# Redesigning a nanobody against a Bacillota carbohydrate-binding domain-containing protein

Target sequence: MTEYITGIFAQLPAWDDVAALPIDNFHWIALRGSQKPKAFAKFCGVLSKGLFARLWCFESEPKTVYTERDDPVYKDSCLELFLQPVVGRREYVNIEANSKGVFLSQFGKGRMRRDYLKQLTPLAPEVTVFQSGEGKNAAWGVEIFVPDSLISELYRVDYHTAPGVIKGNFYKCADAAATPHYAAAFPVGDAVLGFHNPGAFGKIILR

Starting nanobody: QVQLVESGGGLVQPGRSLRLSCAASGYTISSKAMAWYRQAPGKQRELVASIYKHGSTGYADSVKGRFTISRDNGKNTVYLQMNSLKPEDTAVYYCNVKWTNYWGQGTQVTVSS

Structure prediction before any mutation:
């Protein structure tokens, strides 16, 4: 599946009204790890306000070592949003967060030559955490708000969230955990190590 | 001929408020992205607040919750309401049409006991 159909709303709905997308394409198992935690994403647009994501995973003891903005949280238990929201532009935004809401965020065309968002603008995404369940059923997650103003500043255009198609992907990883794992909502394949693969981004259809 | 004229700056004590205005002439701002920037002595000019064509706004973290950008299309004017002013807000404030070289001359804001 390389398409995800979701809504655009006048105001943020209850998340039960948004279809879930499983983050269940595990990659690089032979090289890196065998654990396969369940993870999910929800994504929607709010008309002329911005893009909202809710990601969560069933991981009872998430690794959480990093504490500062732009620390390498992908080495922790980590949920990731990669967005290419502007039609005709190759640049994408990555926002990667651990279970305490510490995040890094970057902007660029590929793995190399990425700028941290804080180097480009004083505007920022909003990242908040949540937890649910207990014991072996414990889940943690993040809600991420990407305002139209942030997209406008990064791409230097007057952007507004509207019905249409954007590209992106959603990931779960834990690069330096005892049981590493790497999962994608839209498959990236095993041929090239890493999530920085805009050619593998799926379509996110806002209607 | 495009002109942006800022007004409303001055010397104020910490905790007080000021309202800056940017009146535009020779250019209709109602469908444009507009911004306020500031530059403190010895520092680079930085974005403070922006208002976009479709009505969204953005704020630097250092001013979020204290400053509000708005516009009055009937008066062709952009405003910056600055509440709870701090000494670190001391700067020359510039109005700008986003992604153009149209800048105002600046207005000084000084926050000092």
């Amino acid at each position: 599946m390389t398409e995800y159909i979701t809504g655009i709303f006048a105001q943020l709905p209850a998340w039960d009204d948004v279809a879930a997308l499983p983050i269940d394409n595990f990659h690089w198992i032979a090289l890196r790890g065998s654990q396969k935690p369940k993870a999910f994403a929800k994504f929607c647009g709010v008309l002329s306000k911005g893009l909202f994501a809710r990601l969560w995973c069933f991981e009872s003891e998430p690794k959480t070592v990093y504490t500062e903005r732009d620390d390498p949280v992908y080495k922790d238990s980590c949920l990731e949003l990669f967005l290419q929201p502007v039609v005709g532009r190759r640049e994408y935004v990555n926002i990667e967060a651990n279970s305490k809401g510490v995040f890094l965020s970057q902007f660029g065309k590929g793995r190399m030559r990425r700028d941290y968002l804080k180097q480009l603008t004083p505007l920022a995404p909003e990242v908040t955490v949540f937890q649910s369940g207990e014991g072996k059923n414990a889940a943690w997650g993040v809600e991420i708000f990407v305002p139209d103003s942030l997209i406008s500043e990064l791409y230097r255009v007057d952007y507004h969230t509207a019905p249409g198609v954007i590209k992106g992907n959603f990931y779960k990883c834990a690069d330096a955990a005892a049981t590493p794992h790497y999962a994608a909502a839209f498959p990236v394949g095993d041929a090239v190590l890493g999530f920085h693969n805009p050619g593998a981004f799926g379509k996110i259809i806002l209607r | 001929q495009v002109q942006l004229v800022e007004s409303g700056g001055g010397l104020v004590q910490p905790g007080r408020s000021l309202r800056l205005s940017c009146a535009a002439s020779g250019y209709t701002i109602s469908s444009k992205a507009m911004a306020w920037y500031r530059q403190a002595p010895g520092k680079q000019r930085e974005l403070v607040a922006s208002i976009y064509k479709h009505g969204s706004t953005g704020y630097a973290d250092s001013v979020k919750g204290r400053f509000t950008i708005s516009r009055d299309n009937g008066k062709n004017t952009v405003y910056l309401q600055m509440n709870s002013l701090k000494p670190e807000d001391t700067a020359v404030y510039y109005c700008n049409v986003k992604w153009t070289n149209y800048w105002g001359q600046g207005t000084q804001v000084t926050v000092s006991s």

The site on the target spans a helix bearing D148, S149, S152 and E153, the following loop from R156 to H160, and nearby residues including S48, P122, L123 and E126. The nanobody meets it through CDR2, CDR3 and part of its framework. Numbering is sequential along each chain, and all mutations are in the nanobody. Nothing here was measured: every structure and every effect on binding comes from a model.

## K53S and H54L

Problem: In CDR2, K53 lies against target D158 and hydrogen-bonds to it through the backbone, while H54 contacts target H160. How do serine and leucine compare?

Solution: Predicted binding is stronger, and this variant becomes the current lead. S53 keeps the backbone bond and adds a side-chain hydrogen bond to D158, while L54 still meets H160. The extra bond may contribute, but the two mutations cannot be credited separately.

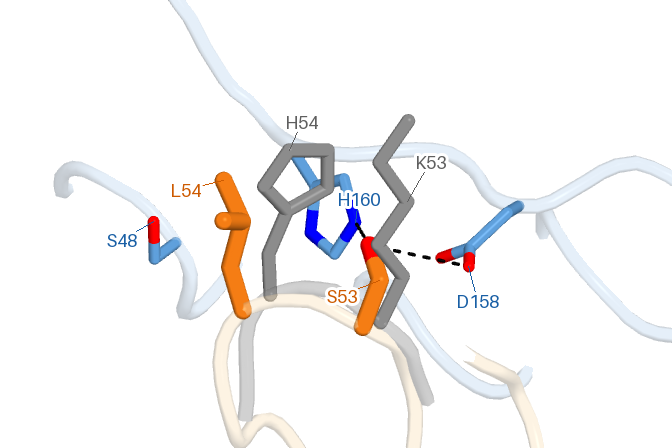
K53S and H54L near target S48, D158 and H160, with old side chains gray, new ones orange and target residues blue. These views use one predicted model apiece and draw its polar contacts as dashes; the discussion ignores those that don't recur across predictions.

## Y52L

Problem: Y52 in CDR2 contacts target S149, S152 and D158 and hydrogen-bonds to E153. What does leucine do here?

Solution: Predicted affinity increases, so L52 is carried forward. It rests against target D148 and S152. A compact hydrophobic side chain apparently fits well enough to outweigh the lost hydrogen bond.

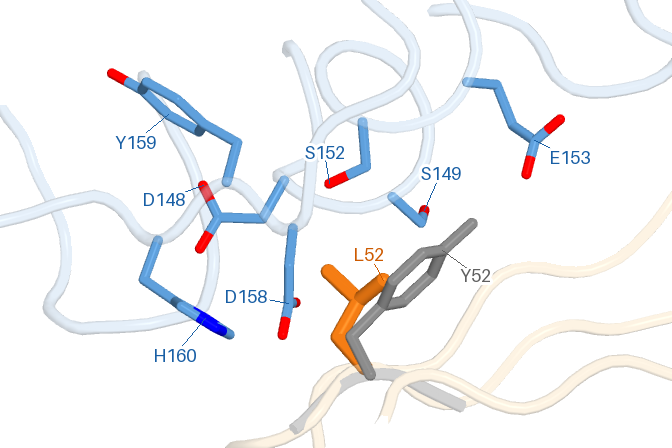
Y52L with target D148, S149, S152 and E153.

## L54I and S56A

Problem: L54 contacts target H160, and S56, also in CDR2, grazes S48, K49, D148 and S149. What follows from isoleucine and alanine?

Solution: The variant scores far below the current lead. I54 touches target S48 and H160, and A56 grazes S48 and D148. These modest changes do not explain so large a drop.

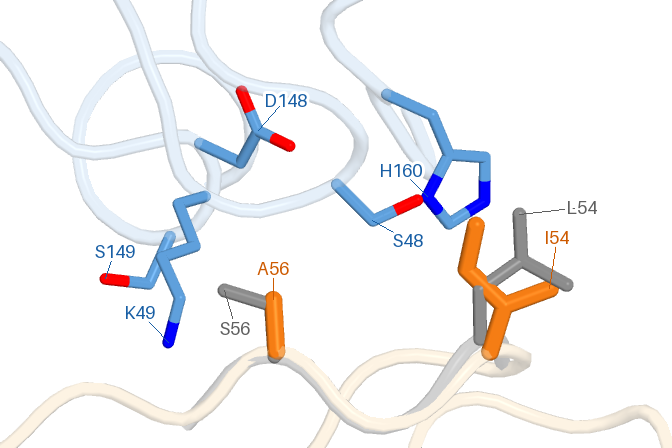
L54I and S56A with target S48, K49, D148, S149 and H160.

## L52M and G58A

Problem: L52 contacts target D148 and S152, while G58 in CDR2 brushes L123 and S149. What happens with methionine and alanine?

Solution: Predicted binding is much weaker, and the model cannot place the nanobody reliably. Either the longer methionine or the added methyl group might crowd the helix.

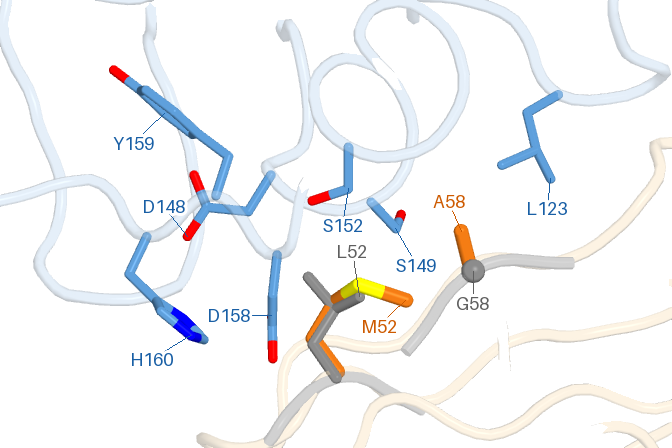
L52M and G58A with target L123, D148, S149 and S152.

## T28S and S50T

Problem: T28 in CDR1 has no consistent target contact, and S50 in CDR2 lightly touches target L123, S149 and E153. Does exchanging their side chains matter?

Solution: The pair is expected to help, and both join the current lead. S28 still lacks a consistent contact and T50 grazes the same three residues, so the gain has no evident cause at these positions.

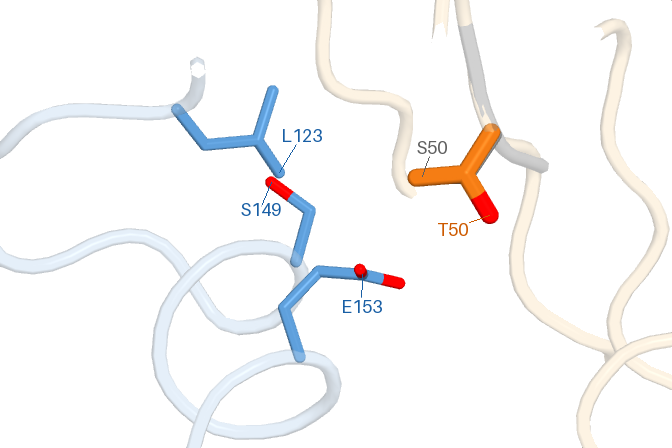
S50T with target L123, S149 and E153.

## L52V and S53Y

Problem: In the current lead, L52 contacts target D148, S152 and H160, and S53 hydrogen-bonds to both D158 and H160. How do valine and tyrosine fare?

Solution: Predicted affinity is far lower, with no dependable binding pose. Valine may be too short, or tyrosine too large to reproduce serine's bonds.

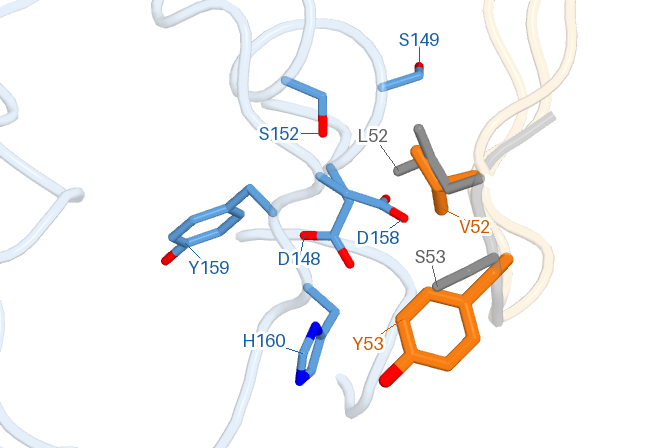
L52V and S53Y with target D148, S152, D158 and H160.

## S53M

Problem: The S53 hydroxyl bonds to target D158 and H160. What is the effect of methionine alone?

Solution: It is expected to hurt greatly, and the pose becomes uncertain. Methionine has no hydroxyl, which suggests that serine's short-range hydrogen bonds help anchor CDR2.

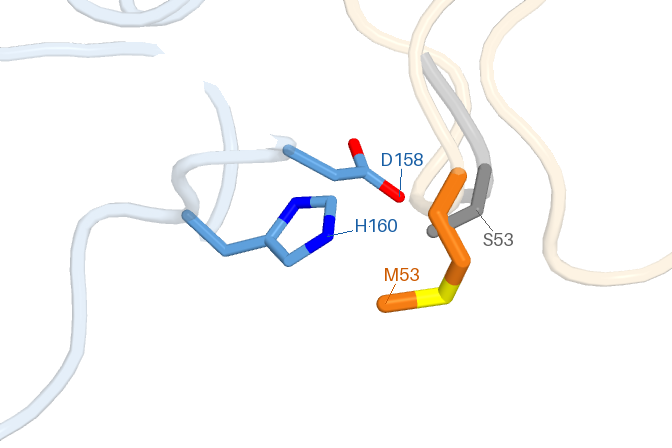
S53M overlaid on the current lead's pose, with target D158 and H160.

## L52I

Problem: L52 sits against target D148, S152 and H160. How does its isomer compare?

Solution: Predicted affinity decreases sharply. I52 keeps D148 and H160 but loses S152, and the salt bridge from nanobody K64 to target E126 disappears. Branching next to the backbone probably changes how the loop seats, so shape seems to matter as well as hydrophobicity.

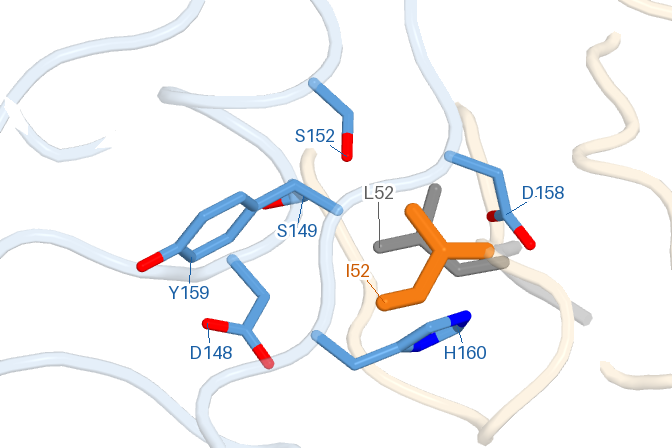
L52I with target D148, S152 and H160.

## L52Y and L54H

Problem: L52 contacts target D148, S152 and H160, and L54 now contacts S48 and H160. What if both revert to their starting residues?

Solution: The variant scores far below the current lead and has no trustworthy pose. This agrees with the earlier preference for leucine at 52, though the share due to H54 is unknown.

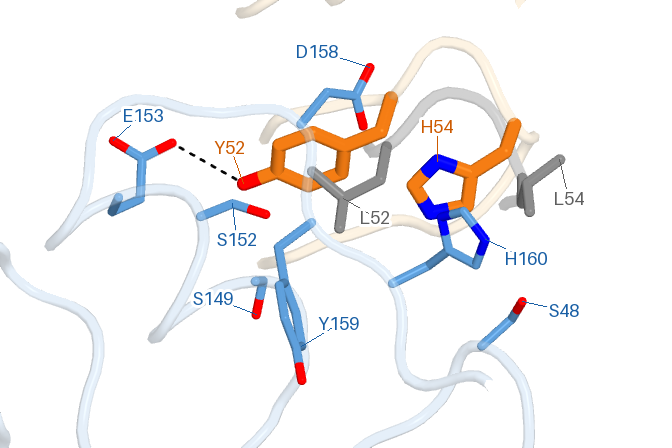
L52Y and L54H with target S48, S152, E153 and H160.

## S53R and K98R

Problem: S53 bonds to target D158 and H160, while K98 in CDR3 forms a salt bridge with E153. What do two arginines do?

Solution: Predicted binding is weaker. R53 keeps only the backbone bond to D158. R98 retains the salt bridge but lies near the positively charged target R156. Lost bonds or repulsion could outweigh a new contact between nanobody W99 and target E153.

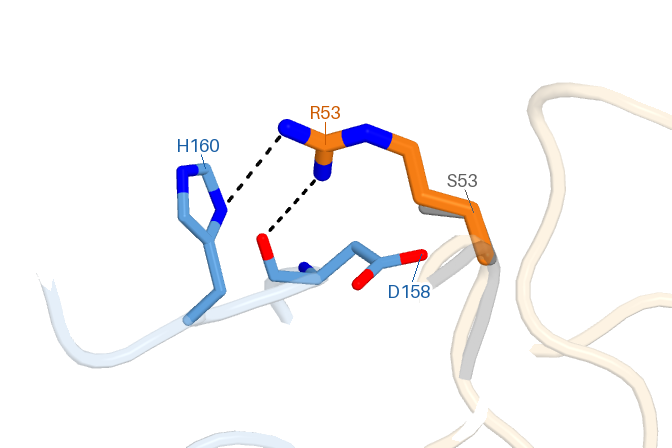
S53R with target D158 and H160.

## L52I and S56R

Problem: L52 contacts target D148, S152 and H160, and S56 skims S48, K49, D148 and S149. How does isoleucine fare alongside arginine?

Solution: Predicted affinity is much lower, and the model finds no convincing placement. L52I was already costly alone, so arginine offers no rescue, but its own effect is unclear.

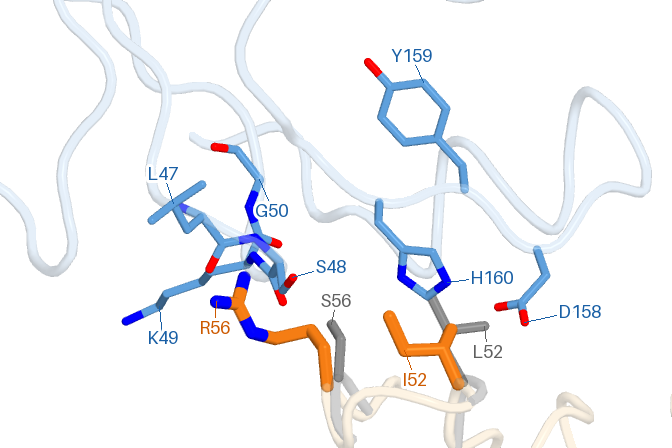
L52I and S56R overlaid on the current lead's pose, with target S48, K49, D158 and H160.

## S56Y and Y59E

Problem: S56 lies loosely by target S48, K49, D148 and S149, and Y59 in CDR2 grazes P122 and L123. What comes of tyrosine and glutamate?

Solution: The pair is expected to hurt. Y56 rests against target K49, P147 and S149, and E59 grazes only L123. Nanobody T57 loses its backbone hydrogen bond to target S149, which may cost more than the new contacts provide.

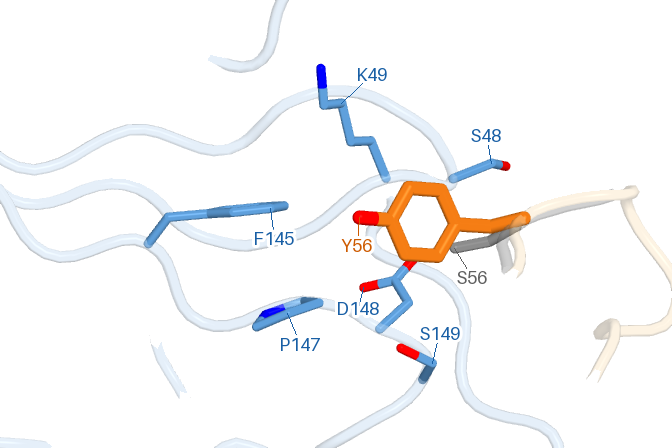
S56Y with target K49, P147, D148 and S149.

## L54A and G58A

Problem: L54 contacts target S48 and H160, and G58 brushes L123 and S149. What happens with alanine at both?

Solution: Predicted affinity decreases steeply. A54 hardly reaches its partners, while A58 presses against target L123. Three nanobody-to-target links vanish: S53 to H160, T57 to S149 and K64 to E126. Lost packing at 54 or crowding at 58 may unseat the loop.

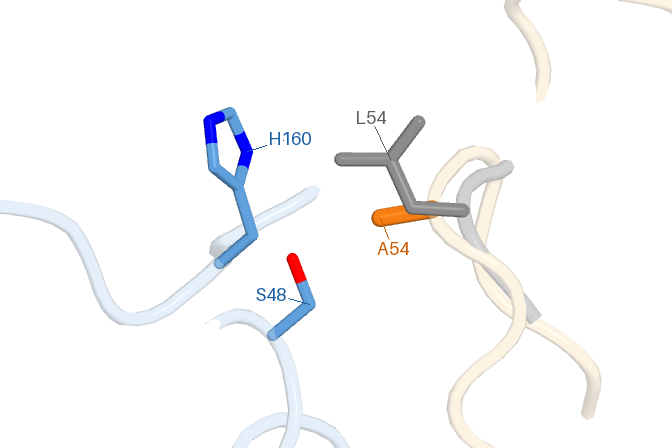
L54A with target S48 and H160.

## S53L and S56T

Problem: S53 bonds to target D158 and H160, and S56 skims S48, K49, D148 and S149. How do leucine and threonine compare?

Solution: The variant scores far below the current lead, and its pose is unresolved. Removing the hydroxyl at 53 could suffice, as S53M suggests, though T56 may contribute.

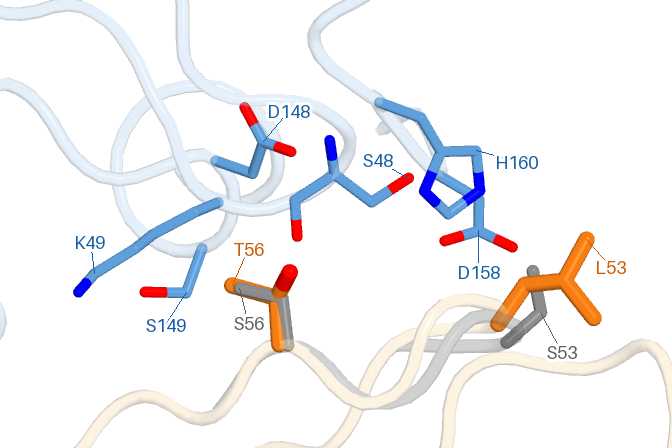
S53L and S56T overlaid on the current lead's pose, with target K49, S149, D158 and H160.

## L52Y and L54Y

Problem: Between them, L52 and L54 cover target S48, D148, S152 and H160. What do two tyrosines do?

Solution: Predicted binding is far weaker. Y52 regains its contacts with target S149, S152 and D158 and its bond to E153, and Y54 meets H160. The pose shifts: nanobody W99 gains target E153, but framework L47 loses P122, L123 and E153. The rings seem to be accommodated at the framework's expense.

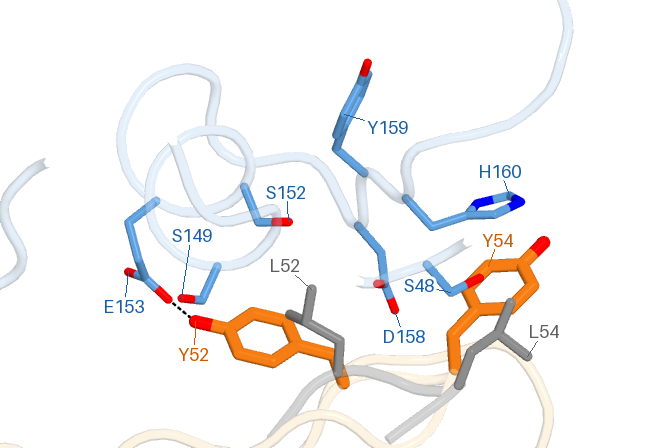
L52Y and L54Y with target S149, S152, E153, D158 and H160.

## L54R and W99E

Problem: L54 contacts target S48 and H160, and W99 in CDR3 lies across S152, R156, V157 and D158. What follows from making both charged?

Solution: The pair is expected to hurt badly, and no reliable complex emerges. Likely causes include losing two hydrophobic surfaces and placing glutamate near target D158.

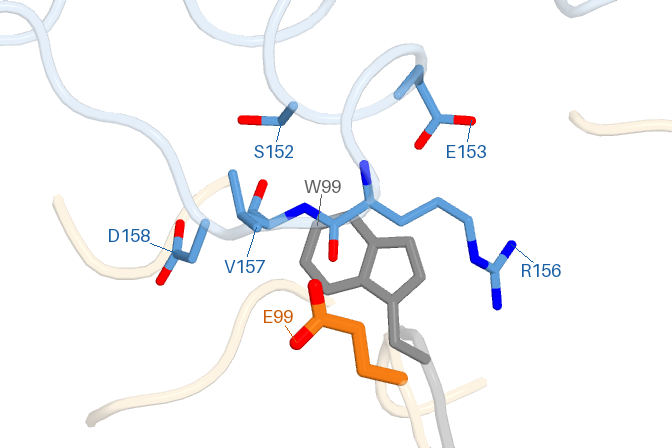
W99E overlaid on the current lead's pose, with target S152, R156, V157 and D158.

## What this target wants from a binder

The best design carries T28S, S50T, Y52L, K53S and H54L. It scores far above the starting nanobody, and its interface is predicted with confidence.

Final sequence: QVQLVESGGGLVQPGRSLRLSCAASGYSISSKAMAWYRQAPGKQRELVATILSLGSTGYADSVKGRFTISRDNGKNTVYLQMNSLKPEDTAVYYCNVKWTNYWGQGTQVTVSS

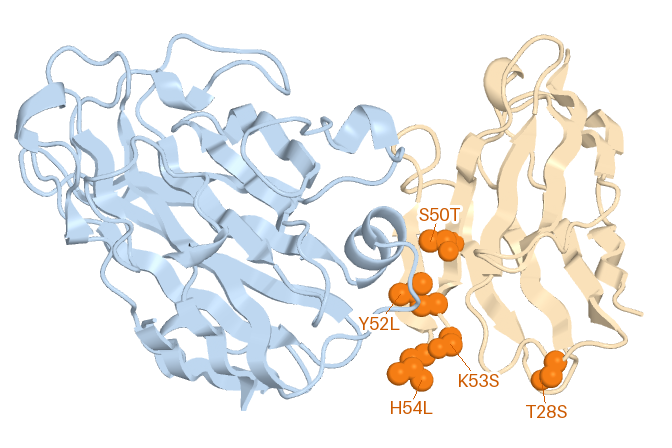
The final complex, with the target pale blue, the nanobody pale orange and the mutated side chains as orange spheres.

The predictions favor a closely fitted CDR2. Single mutations give the clearest evidence: leucine at 52, against target D148, S152 and H160, and serine at 53, hydrogen-bonding to D158 and H160. Leucine at 54, against target S48 and H160, and small residues at 56 and 58 are supported only by paired mutations, as are S28 and T50.

Around this core, the modelled interface uses hydrophobic L47 and A60 near target P122, the T57 backbone bond to S149, and the broad W99 ring across S152 and R156 to D158. Lysines at 64 and 98 pair with target E126 and E153.

The predictions argue against isoleucine or tyrosine at 52 and long or hydrophobic side chains at 53. They also suggest caution with extra positive charge near target R156, and with any new contact that comes at the cost of the L47, T57 or K64 interactions.